# Nanobody edits against a PapC-like C-terminal domain

The target is a PapC-like C-terminal domain-containing protein from Acetobacteraceae.

Target sequence: MAATPLAFAQDRRPHPFMLMNLGPEAVVGVELSPAGEQRYGPSLIGRIELPAGSALHLTPPARFDCIADLRVRFADGRVEEHAREDLCQAQRVLRVPSAPR

Starting nanobody (each chain is numbered sequentially): QVQLVESGGGLAQAGGSLRLSCAASGRTLSTYGFAWFRQPPGKEREFVAAGIWSGGTTYYADSVKGRFTISRDNAKNTVYLQMNSLKPEDTAVYYCAAFPSGNRIFLFQDMYWGQGTQVTVSS

The two are predicted to dock like this:
């Protein structure tokens, strides 16, 4: 039997990335959805919080889609969405909040 | 405590290269993570690159990825930033920082900081 296409597709996989909280509010959730599907899973940080002025490196699920929507939830109730992040690029840093306002 | 001293800054032409050094004294840094930050004229200090001591994982700001390389020499207790393909936008004071390992969360207030070295890139 010939090798399946799935063996070939496993050359790309999600990599750890660094999340930097540069804002005044703690990050209380970080969730992923396959791009465009609005199907956010459990928080990558579980029940911990990422304080203001801190960083944490995070590992996405090993078999998650490479192109994903990423949602960051803050302690003050604000939510920030980052559409079509490429989780399979290595050495990435995501700085939140994405823009000062 | 840990003292960090940056060197290797100066004037470069666009497209050129510079290598920054960050020498540590006081304690051996084999169990510390390292980062480079920079402060462009009139702007806030911004992240450039980091190396996590465990596993050797490195991270880069999008603006420098593929052009800059962070590295360390534990025998010399020194961290480097190799800066290639320099652009005028890379003009800034560059700061070295060290953070203690062992914690999952890295608090910026707990970092040791150097005093900075000026990099100026002319067109």
């Amino acid at each position: 039997m010939a090798a399946t296409p799935l063996a070939f597709a496993q050359d790309r996989r999600p990599h750890p990335f660094m999340l930097m909280n540069l804002g005044p509010e703690a990050v209380v959730g970080v969730e992923l959805s396959p791009a465009g599907e609005q199907r956010y899973g459990p928080s990558l940080i579980g029940r911990i919080e990422l304080p203001a002025g801190s960083a944490l490196h995070l590992t996405p699920p090993a078999r998650f889609d490479c192109i994903a929507d990423l949602r960051v939830r803050f302690a003050d109730g604000r939510v920030e969405e980052h559409a079509r992040e490429d989780l399979c690029q290595a050495q990435r840093v995501l700085r939140v909040p994405s823009a000062p306002r | 405590q840990v003292q960090l001293v940056e060197s290797g800054g100066g004037l470069a032409q666009a497209g050129g290269s510079l290598r920054l050094s960050c020498a540590a004294s006081g304690r051996t840094l084999s169990t510390y993570g390292f980062a480079w930050f920079r402060q462009p004229p009139g702007k806030e200090r911004e992240f450039v690159a980091a190396g996590i001591w465990s596993g050797g994982t490195t991270y880069y700001a999008d603006s420098v990825k593929g052009r800059f390389t962070i590295s360390r020499d534990n025998a010399k207790n020194t961290v480097y930033l190799q800066m290639n393909s320099l652009k005028p936008e890379d003009t800034a004071v560059y700061y070295c920082a060290a953070f203690p390992s062992g914690n999952r969360i890295f608090l910026f207030q707990d970092m040791y900081w150097g005093q900075g070295t000026q990099v100026t890139v002319s067109s």

The structures and binding effects here may be plausible, but all are computed predictions, not measurements.

## CDR2 and CDR3 along the target's strands

Does the binder attach better after Y59W+F108Y? In the starting design, our first parent, Y59 touches target F17, M18, H57, Q91 and V93 and hydrogen-bonds to H57. Binder F108 lies against target M20, L22, G53, S54 and A55, with a backbone hydrogen bond to G53.

Result: No, it is predicted to attach far less well, and the parent stays. The mutant has no reliable placement. Either larger ring may fit poorly.

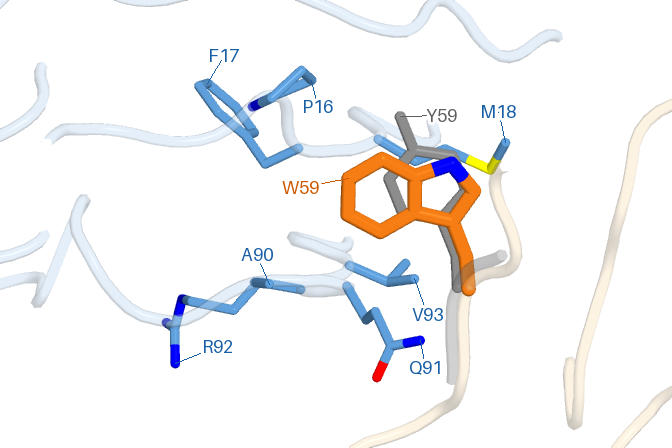
Y59W, overlaid on the parent's pose near target F17, M18 and Q91, with the old side chain gray, the new one orange and target residues blue. Here and below, any dashes link polar atoms that lie close in one sampled model; some don't hold up in repeat predictions, and the text doesn't count them.

Does I105F+F106Q raise, lower or preserve binding? Binder I105 rests on target L50 and P51, while F106 makes a backbone hydrogen bond to target A55.

Result: It sharply lowers predicted binding. No dependable pose emerges, so contacts cannot tell us whether the added bulk or the polar amide is responsible.

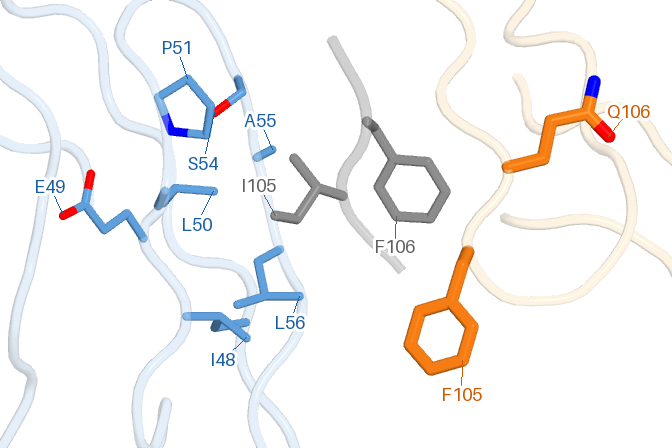
I105F+F106Q, overlaid on the parent's pose near target L50, P51 and A55.

Is R104Y+F106P a gain, a loss or a wash? Binder R104 leans on target I48 and L56, and F106 supplies the backbone bond to A55.

Result: A predicted loss. Y104 meets target L50, S54 and L56 and hydrogen-bonds to S54, but P106 only grazes G53 and S54. Other contacts rearrange, and binder Y60 loses its backbone bond to target Q91. Proline has no backbone NH, which may explain the missing A55 bond, though either edit could cause the decline.

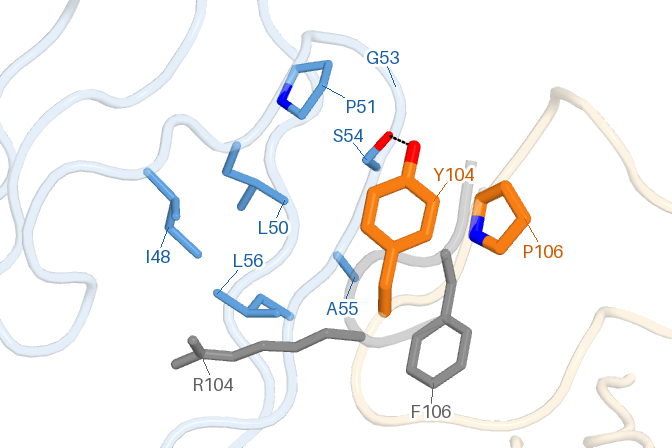
R104Y+F106P beside target L50, S54, A55 and L56.

What does F106M+F108L do to binding? These two binder phenylalanines bond through their backbones to target A55 and G53, and F108 also reaches M20 and L22.

Result: It leaves predicted binding about unchanged, and is not kept. Both backbone bonds survive. L108 lies only against G53, while M106 adds contact with A55, so the edits may offset each other.

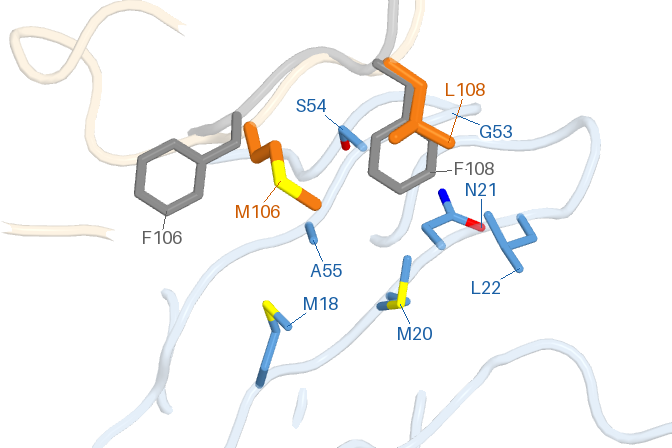
F106M+F108L beside target M20, L22, G53 and A55.

Does I52F+F108Q help the binder attach? Binder I52 touches target M18, and F108 covers the patch formed by target M20, L22 and G53 to A55.

Result: No, predicted attachment is much weaker. F52 reaches target M18 and H57, but Q108 touches only G53, without the backbone bond. Hydrogen bonds shift elsewhere too. A polar amide probably suits this largely nonpolar patch poorly, although F52 may share the blame.

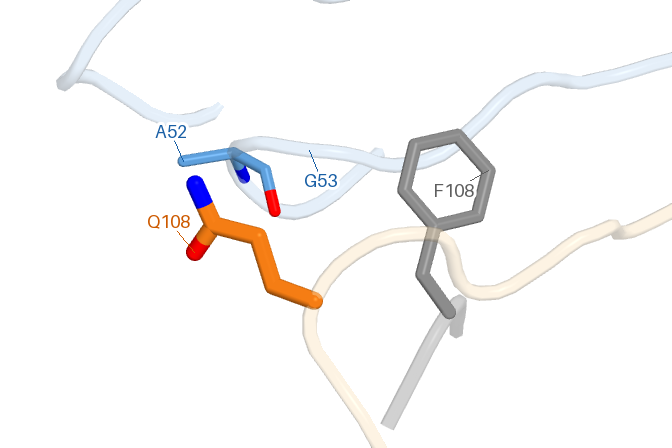
F108Q near target A52 and G53, with the parent overlaid on the mutant's pose.

## CDR3 positions 106 to 108

Will L107H raise, lower or preserve binding? Binder L107 sits against target P51.

Result: It roughly preserves predicted binding, and the parent stays. H107 keeps P51 and adds target S54. A flat ring can evidently rest against the proline about as well as leucine does.

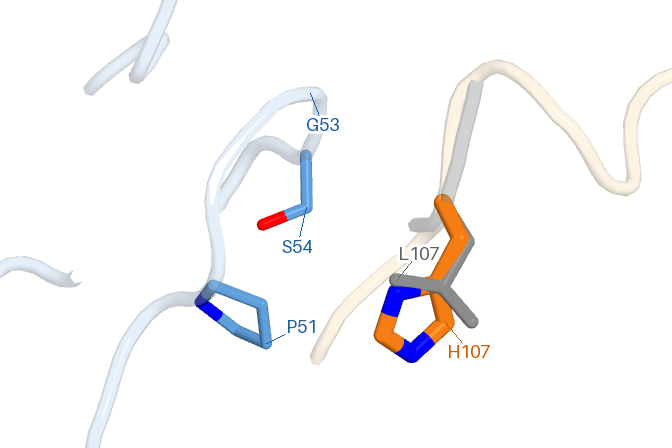
L107H beside target P51, G53 and S54.

What about F106I: gain, loss or wash? Binder F106 holds target A55 through a backbone hydrogen bond.

Result: A predicted gain, and this mutant becomes the parent. I106 makes the same bond, so the contacts do not explain the improvement. Isoleucine branches close to the backbone and favors extended conformations, which may steady the pairing with the target strand.

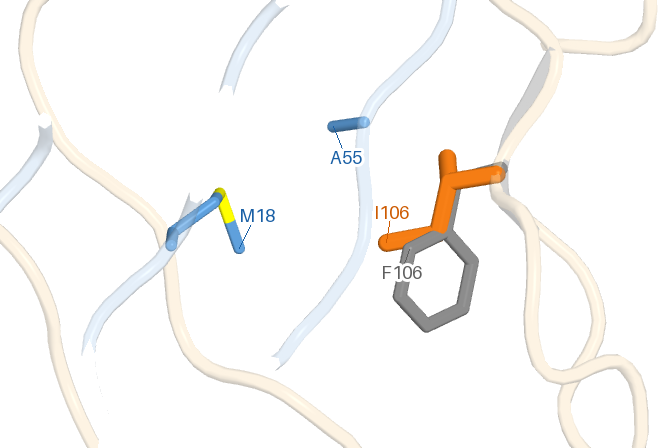
F106I beside target M18 and A55.

How does F108Q alone affect binding? The binder's F108 ring still spans target M20, L22 and G53 to A55.

Result: It severely impairs predicted binding, leaving no trustworthy pose. This time the edit is isolated, supporting the inference that the patch needs a hydrophobic partner.

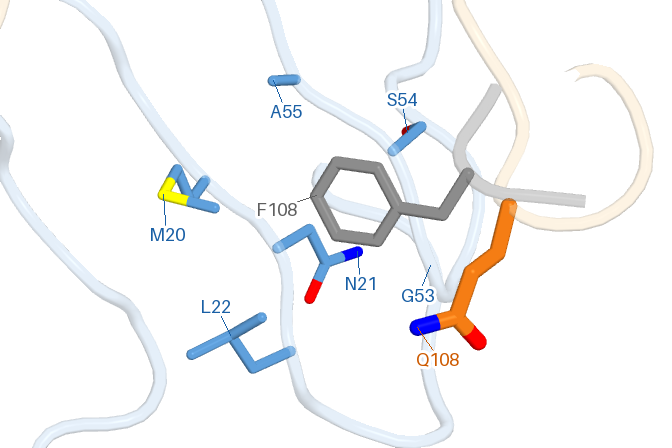
F108Q, overlaid on the parent's pose near target M20, L22 and G53.

## Position 59 in CDR2 and the CDR3 contacts

Is attachment better with Y59W+I106M? Binder Y59 nestles among target F17, M18, H57, Q91 and V93, hydrogen-bonding to H57. Binder I106 pairs with the backbone of A55.

Result: No, it is predicted to be far poorer. W59 loses V93 and the hydrogen bond, while M106 keeps its backbone bond and adds contact with A55. Tryptophan is the likelier culprit, but this pair cannot establish that.

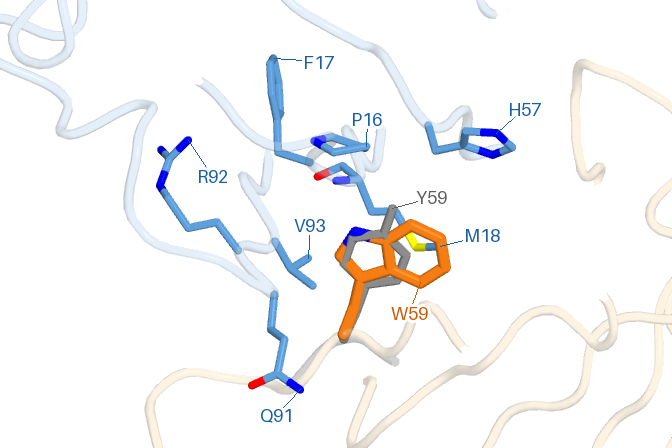
Y59W beside target F17, M18, H57, Q91 and V93.

Does Y59W by itself raise, lower or preserve binding? It replaces the same tyrosine between target F17, M18, H57, Q91 and V93.

Result: It greatly lowers predicted binding. W59 keeps M18, H57, Q91 and V93 but loses F17 and the hydrogen bond. In neither placed mutant does tryptophan reach both F17 and V93, suggesting that its double ring is the wrong shape here.

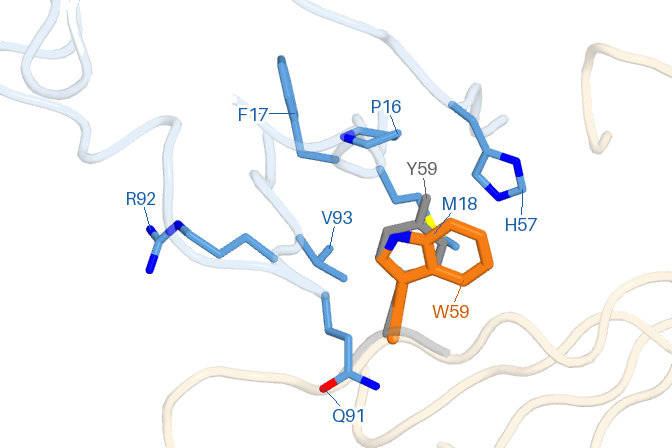
Y59W alone, among target F17, M18, H57, Q91 and V93.

Gain, loss or wash for Y59K+I106H? Binder Y59 fills the site around target M18 and H57, and I106 bonds to A55.

Result: A large predicted loss, with no credible placement. A flexible, charged lysine probably replaces a well-fitted ring poorly, but histidine's share is unknown.

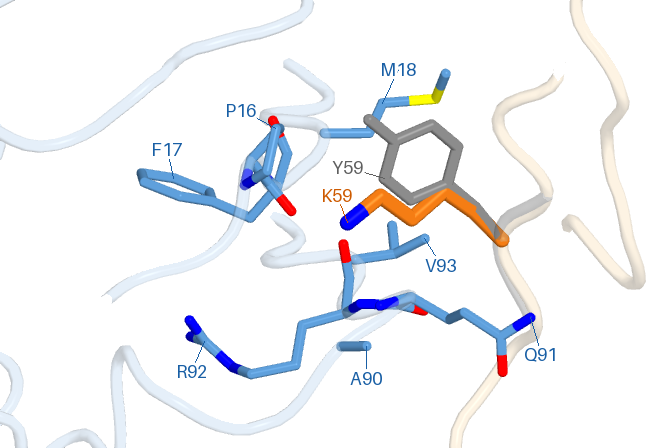
Y59K, overlaid on the parent's pose near target F17, M18, Q91 and V93.

What is the effect of F108L alone? Binder F108 combines a backbone bond to target G53 with contacts reaching M20 and L22.

Result: It impairs predicted binding. L108 retains only G53 and that bond, and binder L107 slips off target P51. Leucine is hydrophobic but seems too small to cover the patch. Its earlier neutral showing came with methionine at 106, against a weaker parent.

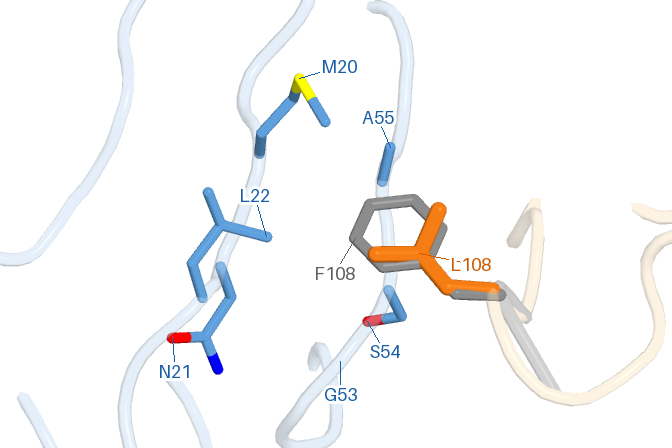
F108L beside target M20, L22, G53 and A55.

## The interface rim and its neighbors

Does the binder attach better with T57L+L107H? Binder T57 has no persistent contact with the target, while L107 touches target P51.

Result: Yes, it is predicted to attach better, and this mutant becomes the parent. Binder L57 now rests against target H57, and H107 keeps P51. Binder Y59 loses its hydrogen bond to H57, so that bond appears dispensable. Leucine's added nonpolar contact is a plausible cause, since L107H was neutral earlier, but T57L is never tested alone.

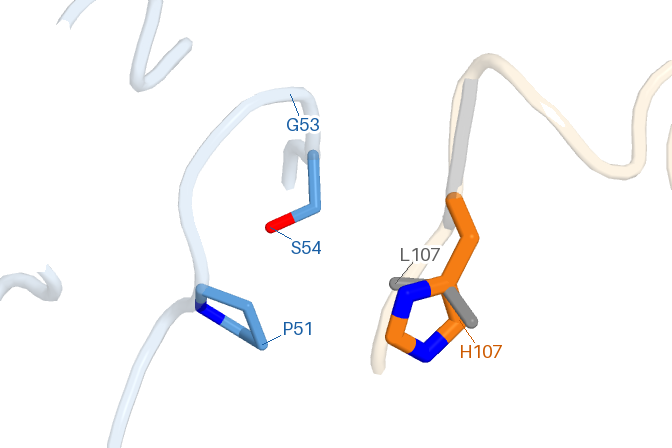
L107H beside target P51, G53 and S54.

Would Q109E raise, lower or preserve binding? Binder Q109, in CDR3, makes no lasting target contact.

Result: Predicted binding is essentially preserved, and the edit is dropped. E109 also stays clear of the target, so its charge probably finds no partner.

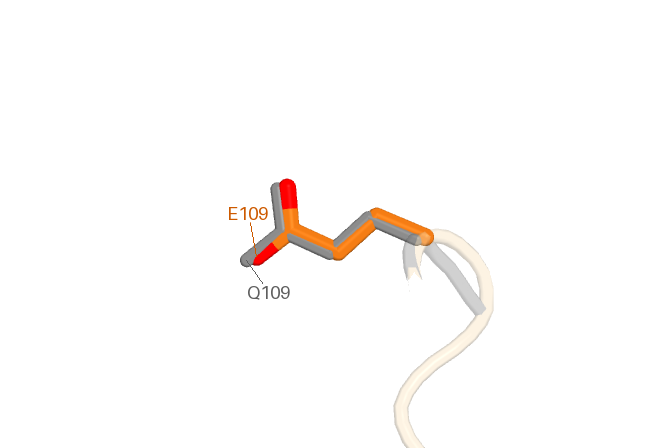
Q109E, with no target residue near enough to draw.

Is P100D+Q109E a gain, a loss or a wash? Neither CDR3 residue consistently touches the target.

Result: A predicted wash, so the parent stays. Neither acidic side chain engages the target. Binder I105 picks up target I48, without evident benefit.

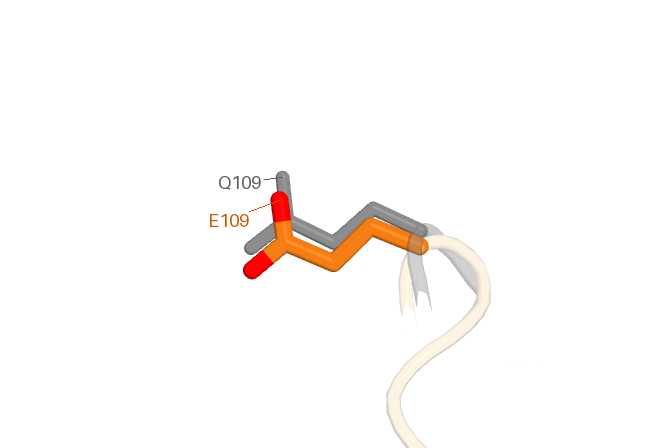
Q109E from the P100D+Q109E mutant, with no target residue in range.

What does F108V do to binding? Binder F108 bridges target M20 and L22 and the G53 to A55 stretch.

Result: It strongly impairs predicted binding. V108 keeps only G53 and its backbone bond. Binder I106 gains contact with target A55 and H107 hydrogen-bonds to S54, while R104 leaves I48. Those additions apparently cannot make up for the uncovered patch.

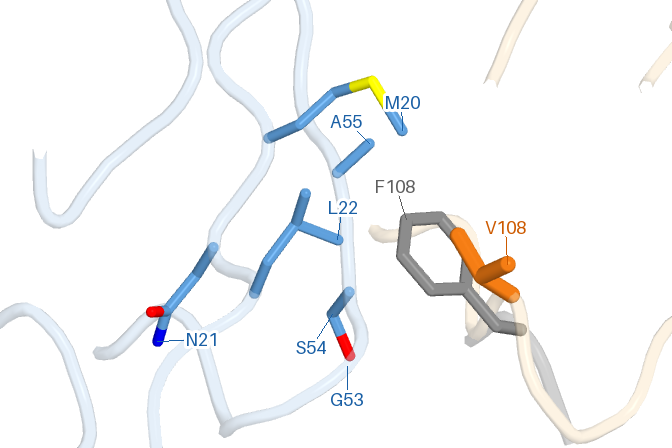
F108V beside target M20, L22, G53 and A55.

Does T28S+Q109E improve attachment? Binder T28, in CDR1, and Q109 both lack regular target contacts.

Result: No, predicted attachment is about as before, and neither edit is kept. Both new residues remain off the interface, which probably explains the indifference.

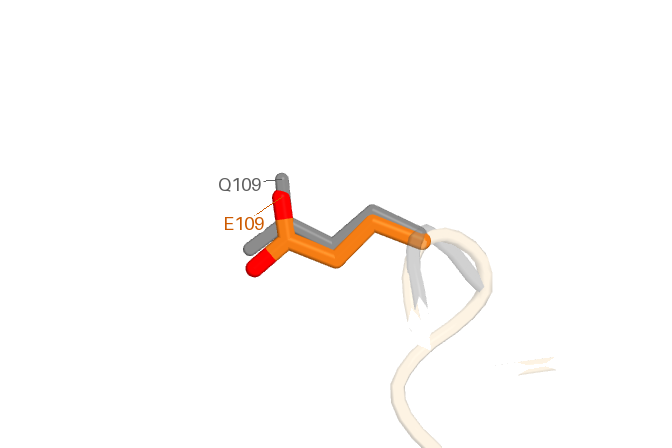
Q109E from the T28S+Q109E mutant, with no target residue nearby.

Does I106V+F108N raise, lower or preserve binding? Binder I106 and F108 bond to the backbone at target A55 and G53, with F108 also covering M20 and L22.

Result: It lowers predicted binding drastically, and no convincing pose is found. Small, polar asparagine is the likely cause given the other edits at 108, although valine's contribution is not separated.

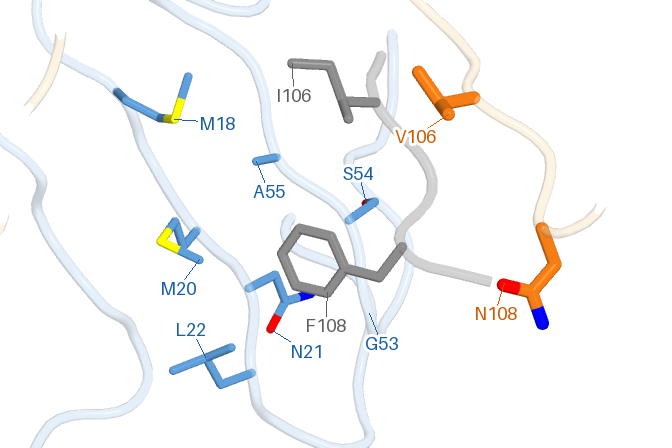
I106V+F108N, overlaid on the parent's pose near target M20, L22, G53 and A55.

Is I52M a gain, a loss or a wash? In this parent, binder I52 only brushes target M18 and H57.

Result: A predicted wash, and the parent stays. M52 just skims M18, so the position probably contributes little. Binder Y59 regains its hydrogen bond to target H57 with no clear benefit.

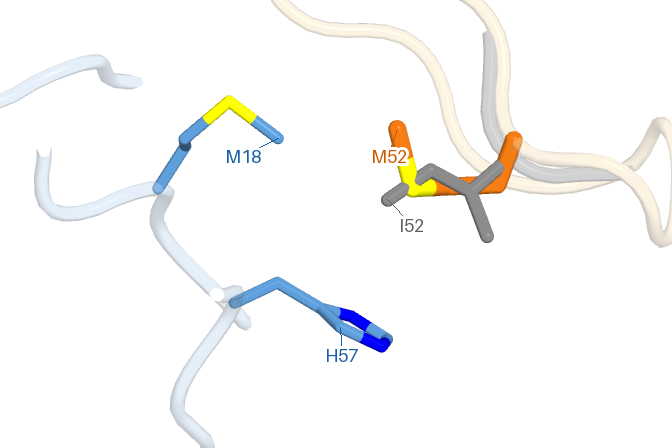
I52M beside target M18 and H57.

## What this target wants

The best design carries T57L+F106I+L107H. It has a confidently modelled interface and is predicted to bind far better than the start.

Final sequence: QVQLVESGGGLAQAGGSLRLSCAASGRTLSTYGFAWFRQPPGKEREFVAAGIWSGGLTYYADSVKGRFTISRDNAKNTVYLQMNSLKPEDTAVYYCAAFPSGNRIIHFQDMYWGQGTQVTVSS

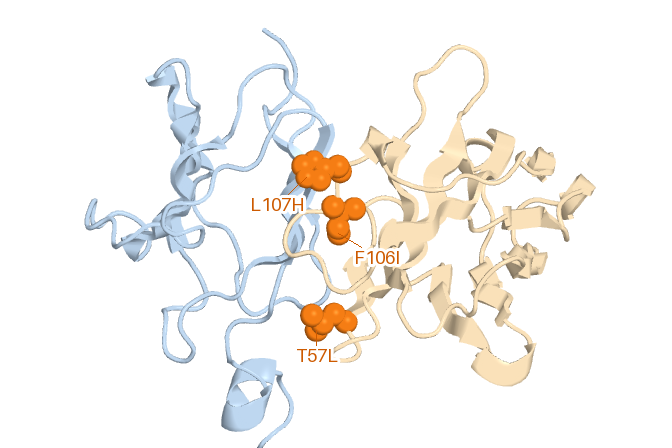
The whole final complex, with the target pale blue, the binder pale orange and side chains changed from the start as orange spheres.

The predictions favor two aromatic anchors on the binder. F108 covers target M20, L22 and G53 to A55, while Y59 fits among target F17, M18, H57, Q91 and V93. Tyrosine's shape seems to matter more than its hydrogen bond.

They also favor a CDR3 whose backbone pairs with target A55 and G53, with isoleucine at 106. Binder R104 and I105 cover target I48, L56, L50 and P51, and either leucine or histidine at 107 suits P51. Leucine at binder 57, against target H57, is favored together with H107.

The supporting contacts are retained but never edited. Binder F37 and F47 meet target M20, F47 also meets V93, T58 and Y60 hydrogen-bond to Q91, and K65 bonds to the backbone of A90.

The predictions argue against smaller or polar residues at binder 108 and tryptophan at 59. On evidence from paired edits only, they also discourage lysine at 59 and proline at 106. The edits tried at 28, 100 and 109, away from the target, offer no predicted benefit.